The target, a bacterial coiled coil domain-containing protein, posed a problem in mixed chemistry. Its helical surface set hydrophobic side chains among lysines, acids and glutamines, so a binder had to cover the greasy patches while accommodating the polar groups beside them. All structures and outcomes described here came from computation, and none was measured in an experiment.

Target sequence: MSIKEKVKRQIDEMDDQIKVWEAKMDSAKAEAKAEYKEKLAVLKAKRNDVKARFEELADAAEDKWEESKDVFASASDSFKEGFNKLKSLFG

Starting binder, a helical miniprotein of 87 residues: SNDDEFVIAYAFWLLNFLAILDIGSEQAHRDAADVRRRYREGELDDRETRRRLRRIIRRVLDEDEDLDEEQARELRRLLRRLEEADR

Predicted structure:
């Protein structure tokens, strides 16, 4: 499977995770909602950054995608950090 | 439940993150992709999906010497979460 296909799948998984967190926010206690909204917005911004970088390379050749692999891994790791911080709010 | 979907989605995400880094065998990543597809198509329920994900994660932990300590810790943590969801 190509790096482009792997990155596209990663973005789709980020979208799925965000949907779960959005549903959880609808049931969150009022006193926690402001912090939860802030951290969810950060998570969405990190997903959008990965998506923007993906779109910049959409038609690029395979060697360009291979060169970008570490950038996408770093962006995915940054998303993981945001995810873990948001998870900690629910214990 | 929402917790079950959450753990499953994270497992697919983490395995694909490792695939981007070329960590884990191509077969492990093909198996993960197949489980994901079948789950999204409704062929697998949550319990069967968690069972298959546990098997894949154990294989990656047992067979891949390129895992760094943080990656291995994350996979072991995820494995425990998947096991707990079935109790």
């Amino acid at each position: 499977m190509s790096i482009k296909e792997k990155v596209k799948r990663q973005i789709d998984e980020m979208d799925d995770q965000i949907k779960v967190w959005e549903a959880k926010m609808d049931s969150a206690k009022a006193e926690a909602k402001a912090e939860y909204k802030e951290k969810l917005a950060v998570l969405k911004a990190k997903r959008n950054d990965v998506k923007a970088r993906f779109e910049e390379l959409a038609d690029a050749a395979e060697d360009k995608w291979e060169e970008s692999k570490d950038v996408f891994a770093s962006a995915s790791d940054s998303f993981k950090e945001g995810f873990n911080k948001l998870k900690s709010l629910f214990g | 439940s929402n917790d079950d979907e959450f753990v499953i989605a994270y497992a697919f995400w983490l395995l694909n993150f490792l695939a981007i880094l070329d960590i884990g065998s191509e077969q492990a990543h093909r198996d993960a992709a197949d489980v994901r597809r079948r789950y999204r198509e409704g062929e697998l329920d949550d319990r069967e999906t968690r069972r298959r994900l546990r098997r894949i994660i154990r294989r990656v932990l047992d067979e891949d010497e390129d895992l760094d300590e943080e990656q291995a810790r994350e996979l072991r943590r995820l494995l425990r979460r998947l096991e707990e969801a079935d109790r």

The binder's first helix lay along the site, with its Phe6 against target Val20 and Trp21, its Trp13 among target Gln10, Glu13 and Phe79, and its Ile20 near target Lys6. Each trial made substitutions in the incumbent, the best binder so far, and was judged against it.

## Trial 1: position 21

All told, changing leucine 21 to proline left predicted binding about the same. Near the end of the first helix, leucine had rested against target Ala73, whereas proline only grazed target Lys69. Binder Trp13 also lost its backbone hydrogen bond to target Gln10. The leucine contact seemed dispensable, and the starting design remained the incumbent.

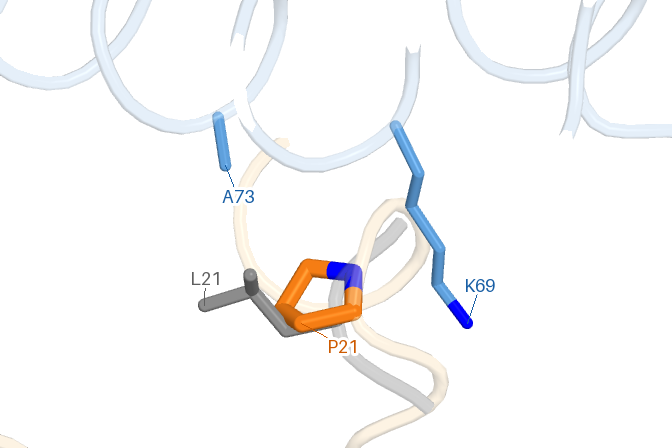
Leucine 21 to proline near target Lys69 and Ala73, with the old side chain gray, the new one orange and target residues blue. Only one of the repeated predictions is pictured each time, with dashes for its possible hydrogen bonds; only those that persist from model to model count as bonds in the text.

## Trial 2: positions 6, 13, 17 and 70

With phenylalanine 6 to tyrosine, tryptophan 13 to arginine, phenylalanine 17 to threonine and glutamate 70 to arginine in place, the binder was predicted to bind worse. The original aromatics had all packed against the target, while binder Glu70 had no stable partner. The variant could not be positioned reliably. Putting a charge near target Phe79 may have hurt, but no substitution was isolated.

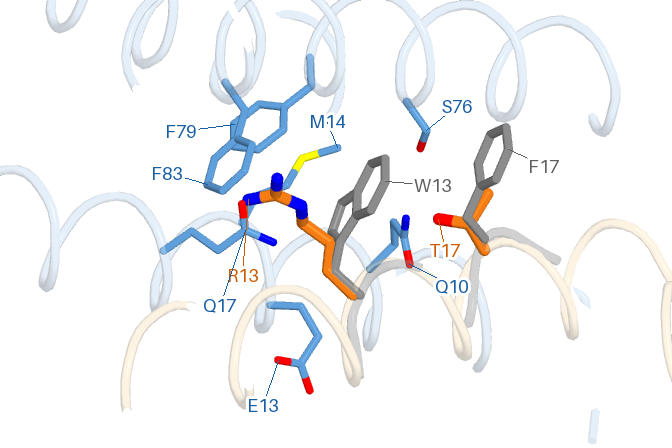
Tryptophan 13 to arginine and phenylalanine 17 to threonine, overlaid on the incumbent's pose near target Gln10, Glu13, Ser76 and Phe79.

## Trial 3: positions 6 and 17

Together, phenylalanine 6 to aspartate and phenylalanine 17 to tryptophan reduced predicted affinity. No dependable arrangement of the complex emerged. Aspartate would suit the hydrophobic target Val20 and Trp21 poorly, and tryptophan might crowd target Ala73, Ser76 and Asp77, where phenylalanine had sat. Either could have been responsible.

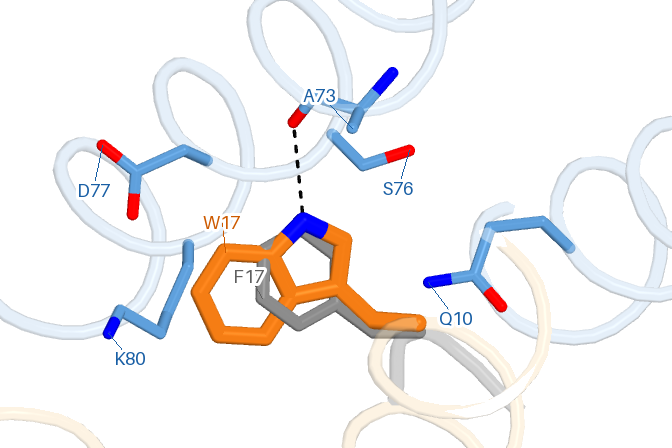
Phenylalanine 17 to tryptophan beside target Ala73, Ser76 and Asp77.

## Trial 4: position 22

With aspartate 22 to alanine introduced, computed affinity held roughly steady. This loop residue had formed salt bridges with target Lys6 and Lys69, and alanine made no lasting contact. Exposed ion pairs often contribute little because water competes for both partners, which may explain the tolerance. The incumbent kept its aspartate.

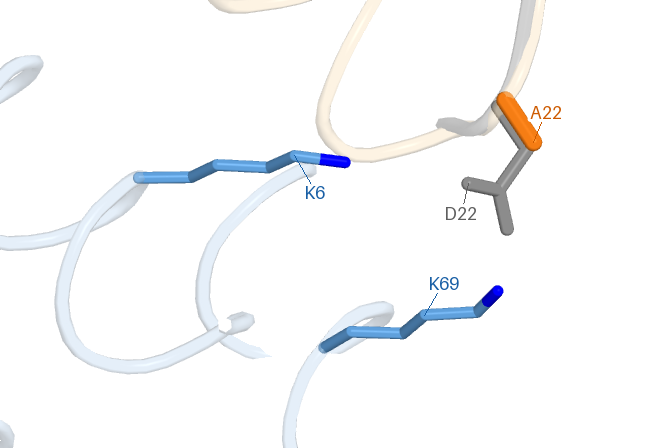
Aspartate 22 to alanine near target Lys6 and Lys69.

## Trial 5: positions 16 and 19

Carrying asparagine 16 to valine and alanine 19 to aspartate, the binder was expected to attach less firmly. Asparagine had hydrogen-bonded to target Gln10 and the backbone of target Lys6, while alanine lay against that lysine. The variant's placement was uncertain. Both new residues are poor helix formers, a possible cost beyond any lost contact.

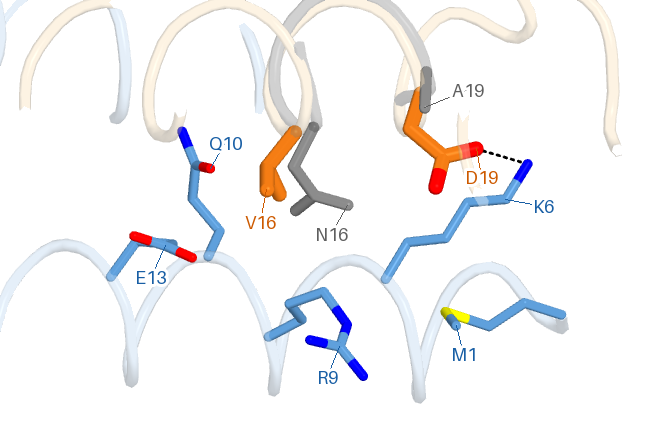
Asparagine 16 to valine and alanine 19 to aspartate near target Lys6, Arg9 and Gln10.

## Trial 6: position 16

Overall, the asparagine 16 to glutamine variant bound no differently in the prediction and was not retained. The longer amide still touched target Arg9 but gave up asparagine's hydrogen bonds, while binder Phe12 settled against target Glu13. Those bonds therefore looked inessential, and unlikely to explain the previous trial alone.

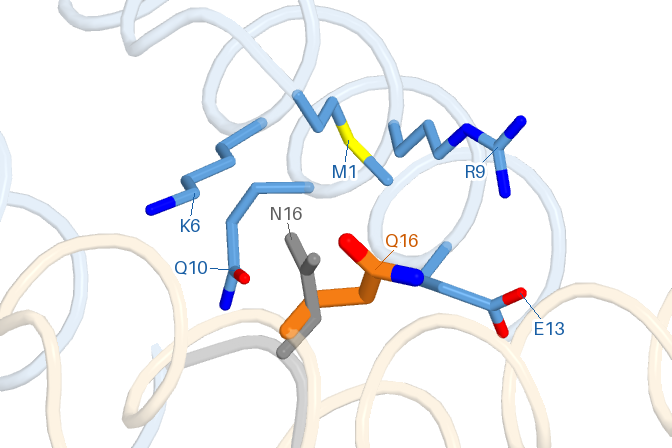
Asparagine 16 to glutamine near target Lys6, Arg9 and Gln10.

## Trial 7: position 20

With isoleucine 20 to aspartate in place, modelled binding was worse. Isoleucine had nestled against target Lys6, Val7 and Gln10, and the variant found no convincing placement. Although an acid beside lysine sounds attractive, this spot probably needed hydrophobic cover for the valine and the carbon stems of its neighbours.

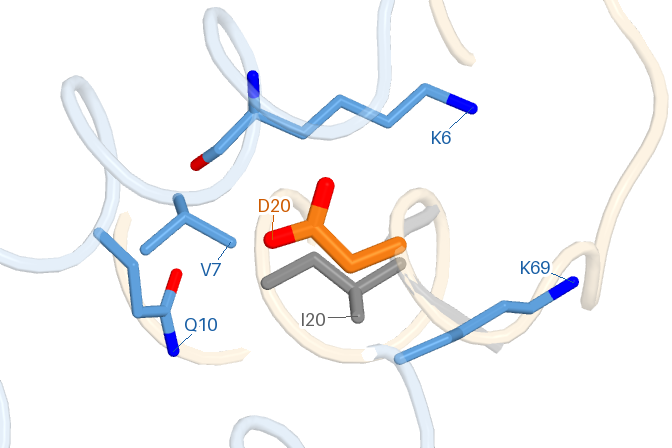
Isoleucine 20 to aspartate, overlaid on the incumbent's pose near target Lys6, Val7 and Gln10.

## Trial 8: position 12

Changing phenylalanine 12 to tyrosine was predicted to be about neutral for affinity. The ring went from brushing target Glu13 to packing against it, and binder Glu26 gained a hydrogen bond to the backbone of target Met1. Binder Asn16, however, lost contacts with target Lys6 and Arg9. Gains and losses perhaps cancelled, and the incumbent stood.

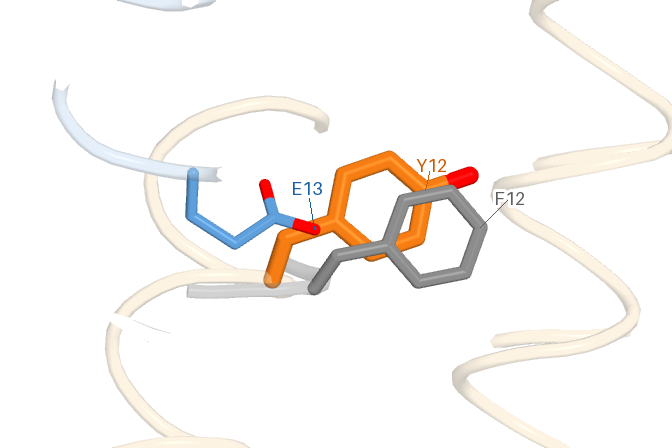
Phenylalanine 12 to tyrosine beside target Glu13.

## Trial 9: positions 6, 13, 20 and 22

With phenylalanine 6 to valine, tryptophan 13 to histidine, isoleucine 20 to glutamate and aspartate 22 to tyrosine introduced, predicted affinity fell. The variant had no trustworthy binding mode. An acid at binder position 20 echoed trial 7, but histidine also shrank the broad ring that had reached target Phe79, so the cause remained open.

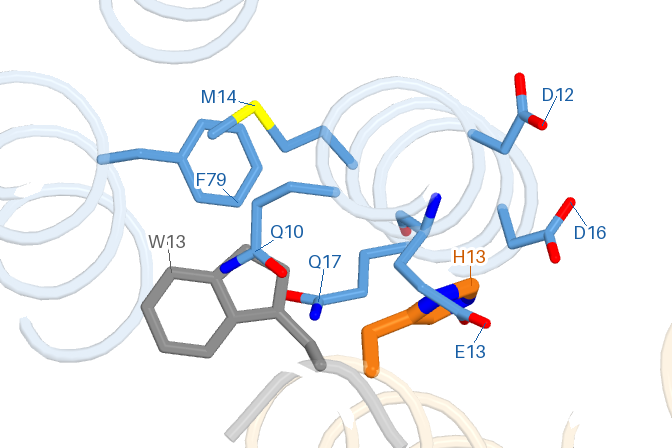
Tryptophan 13 to histidine, overlaid on the incumbent's pose near target Gln10, Glu13, Gln17 and Phe79.

## Trial 10: position 6

Carrying phenylalanine 6 to isoleucine, the binder was predicted to attach far more firmly, and it became the incumbent. Isoleucine kept the contacts with target Val20 and Trp21 and added target Lys24 and Phe83. Elsewhere, binder Asn2 met target Lys24, and binder Glu70 paired with target Lys80. The compact, branched side chain probably fitted this hydrophobic patch better than a flat ring.

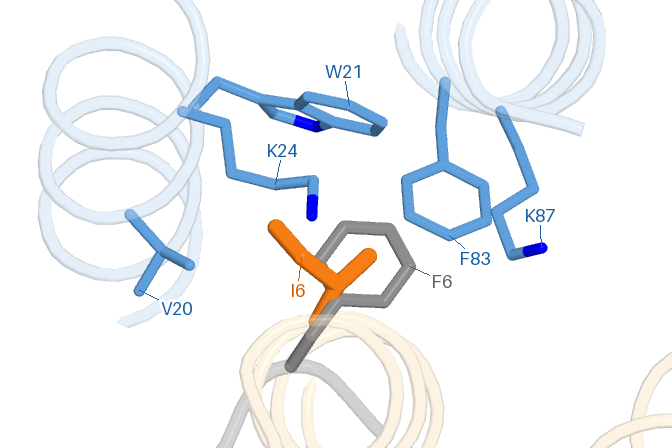
Phenylalanine 6 to isoleucine among target Val20, Trp21, Lys24 and Phe83.

## Trial 11: positions 9, 13, 17 and 38

All told, alanine 9 to phenylalanine, tryptophan 13 to phenylalanine, phenylalanine 17 to serine and arginine 38 to alanine strengthened predicted binding, giving a new incumbent. Binder Phe9 covered target Asp16 and Val20, where alanine had only skimmed the surface. Binder Phe13 preserved most of tryptophan's packing, including target Met14 and Phe79.

Binder Ser17 gave up the ring's contacts with target Ala73 and Ser76 but hydrogen-bonded to target Gln10. Position 38 of the binder stayed clear of the target. Bulk may have been better distributed along the helix, though the credit belonged to the set.

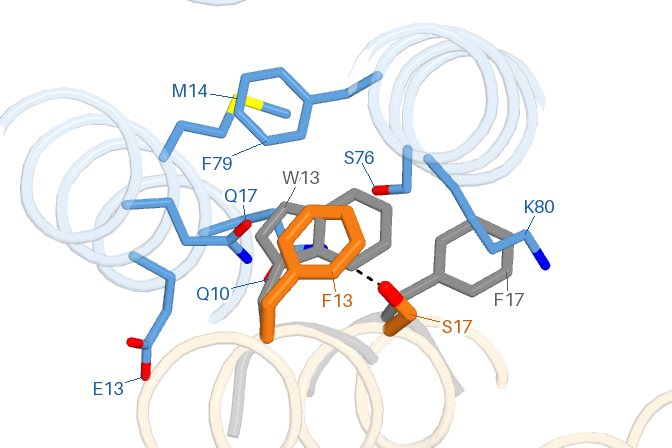
Tryptophan 13 to phenylalanine and phenylalanine 17 to serine near target Gln10, Met14, Ser76 and Phe79.

## Trial 12: positions 5 and 17

With glutamate 5 to glutamine and serine 17 to asparagine in place, the binder was expected to bind worse. Glutamine touched target Val20 as glutamate had, while asparagine hydrogen-bonded to target Ser76 instead of Gln10. That switch was a plausible cause, although the lost charge could also have mattered.

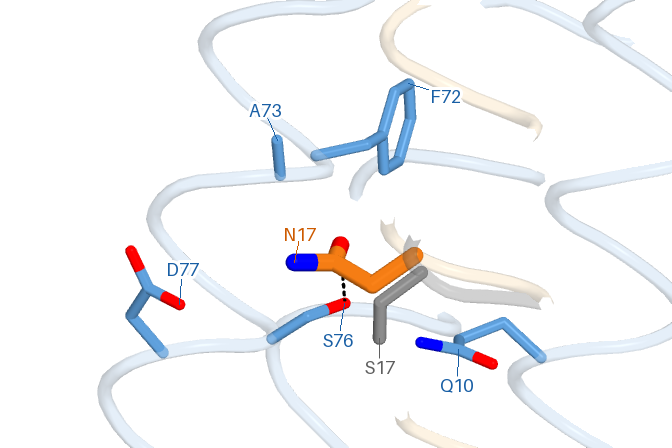
Serine 17 to asparagine near target Gln10 and Ser76.

## Trial 13: positions 19 and 74

Alanine 19 to serine with glutamate 74 to aspartate enhanced predicted affinity, and this variant became the incumbent. Serine kept alanine's packing and backbone hydrogen bond with target Lys6, and aspartate, on the fourth helix, kept the salt bridge to target Lys80. Binder Glu70 regained its bridge to that lysine, lost in trial 11. That may have helped, but the contacts otherwise explained little.

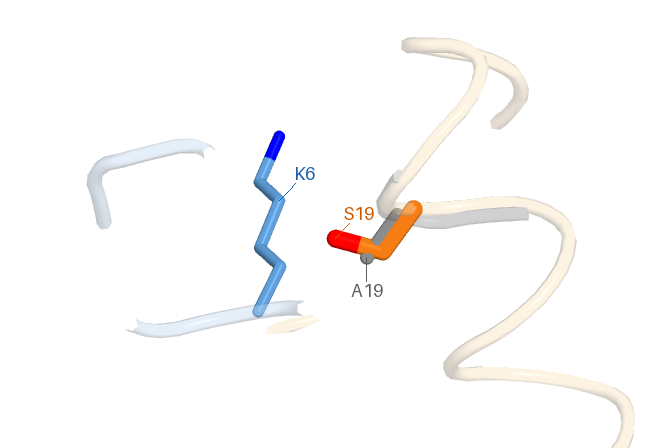
Alanine 19 to serine beside target Lys6.

## Trial 14: positions 10 and 22

With tyrosine 10 to aspartate and aspartate 22 to glutamate introduced, computed affinity fell sharply. Tyrosine's packing against target Lys80 and Phe83 gave way to a salt bridge with target Lys87. Glutamate retained target Lys69 but lost Lys6 and approached the like-charged target Glu66. Since binder position 22 had tolerated alanine, losing the ring seemed the likelier cause, though repulsion could have contributed.

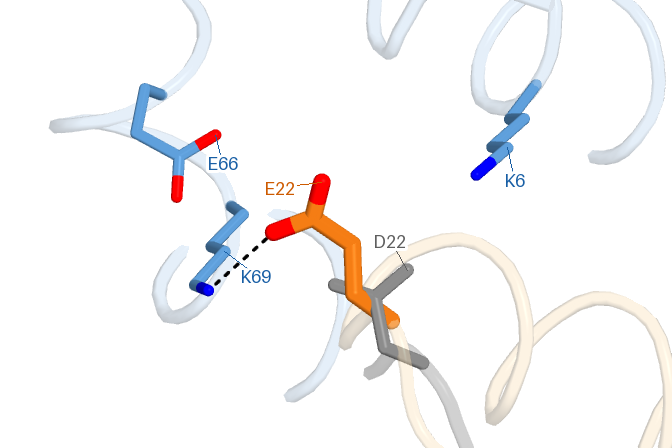
Aspartate 22 to glutamate near target Lys6, Glu66 and Lys69.

## Trial 15: position 70

Carrying glutamate 70 to asparagine, the binder was predicted to attach about as firmly, leaving the incumbent unchanged. The salt bridge to target Lys80 disappeared, perhaps cheaply because binder Asp74 also served that lysine. This cast doubt on that bridge as the explanation for trial 13.

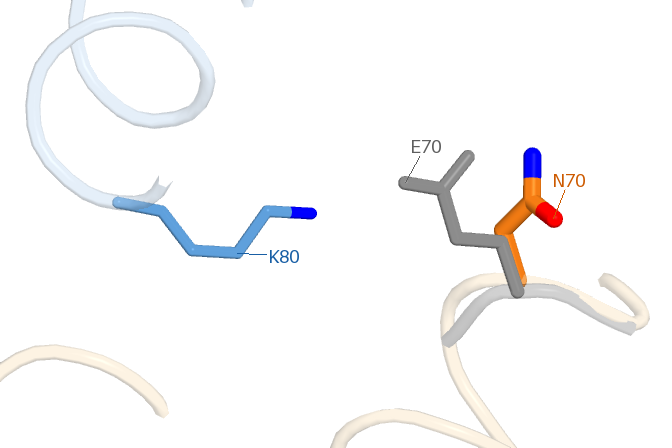
Glutamate 70 to asparagine near target Lys80.

## Trial 16: position 20

In the prediction, the isoleucine 20 to alanine variant bound far more weakly. Alanine still touched target Lys6 but no longer reached target Gln10, and binder Ser17 lost its hydrogen bond to that glutamine. As alanine added no charge, hydrophobic bulk itself appeared important, consistent with trial 7.

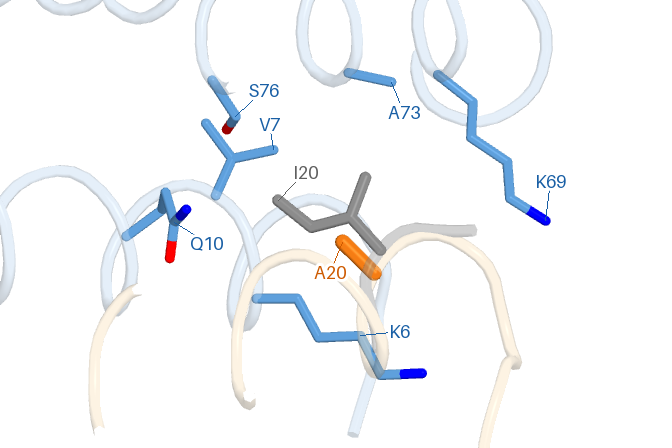
Isoleucine 20 to alanine near target Lys6, Val7 and Gln10.

## What the target wanted

The best design came from trial 13 and carried the substitutions of trials 10, 11 and 13. It was predicted to bind far better than the start, with a confidently modelled interface.

Final binder: SNDDEIVIFYAFFLLNSLSILDIGSEQAHRDAADVRRAYREGELDDRETRRRLRRIIRRVLDEDEDLDEEQARDLRRLLRRLEEADR

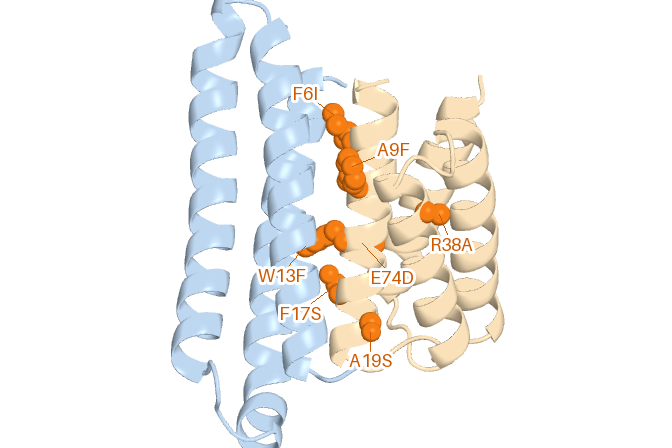
The final complex, with the target pale blue, the binder pale orange and side chains differing from the start as orange spheres.

The predictions favored a hydrophobic ridge along the binder's first helix. The clearest evidence supported isoleucine at position 6, against target Val20, Trp21 and Phe83, and at position 20, against target Lys6 and Gln10. Between them, binder Phe9, Tyr10 and Phe13 supplied aromatic packing, and binder Ser17 offered a small hydrogen-bonding partner to target Gln10, although these were tested only in combinations, as were binder Ser19 and Asp74.

Individual salt bridges from binder positions 22 and 70 appeared optional. The predictions argued against shrinking binder Ile20 or placing charges on the ridge, even where an opposite charge lay nearby on the target.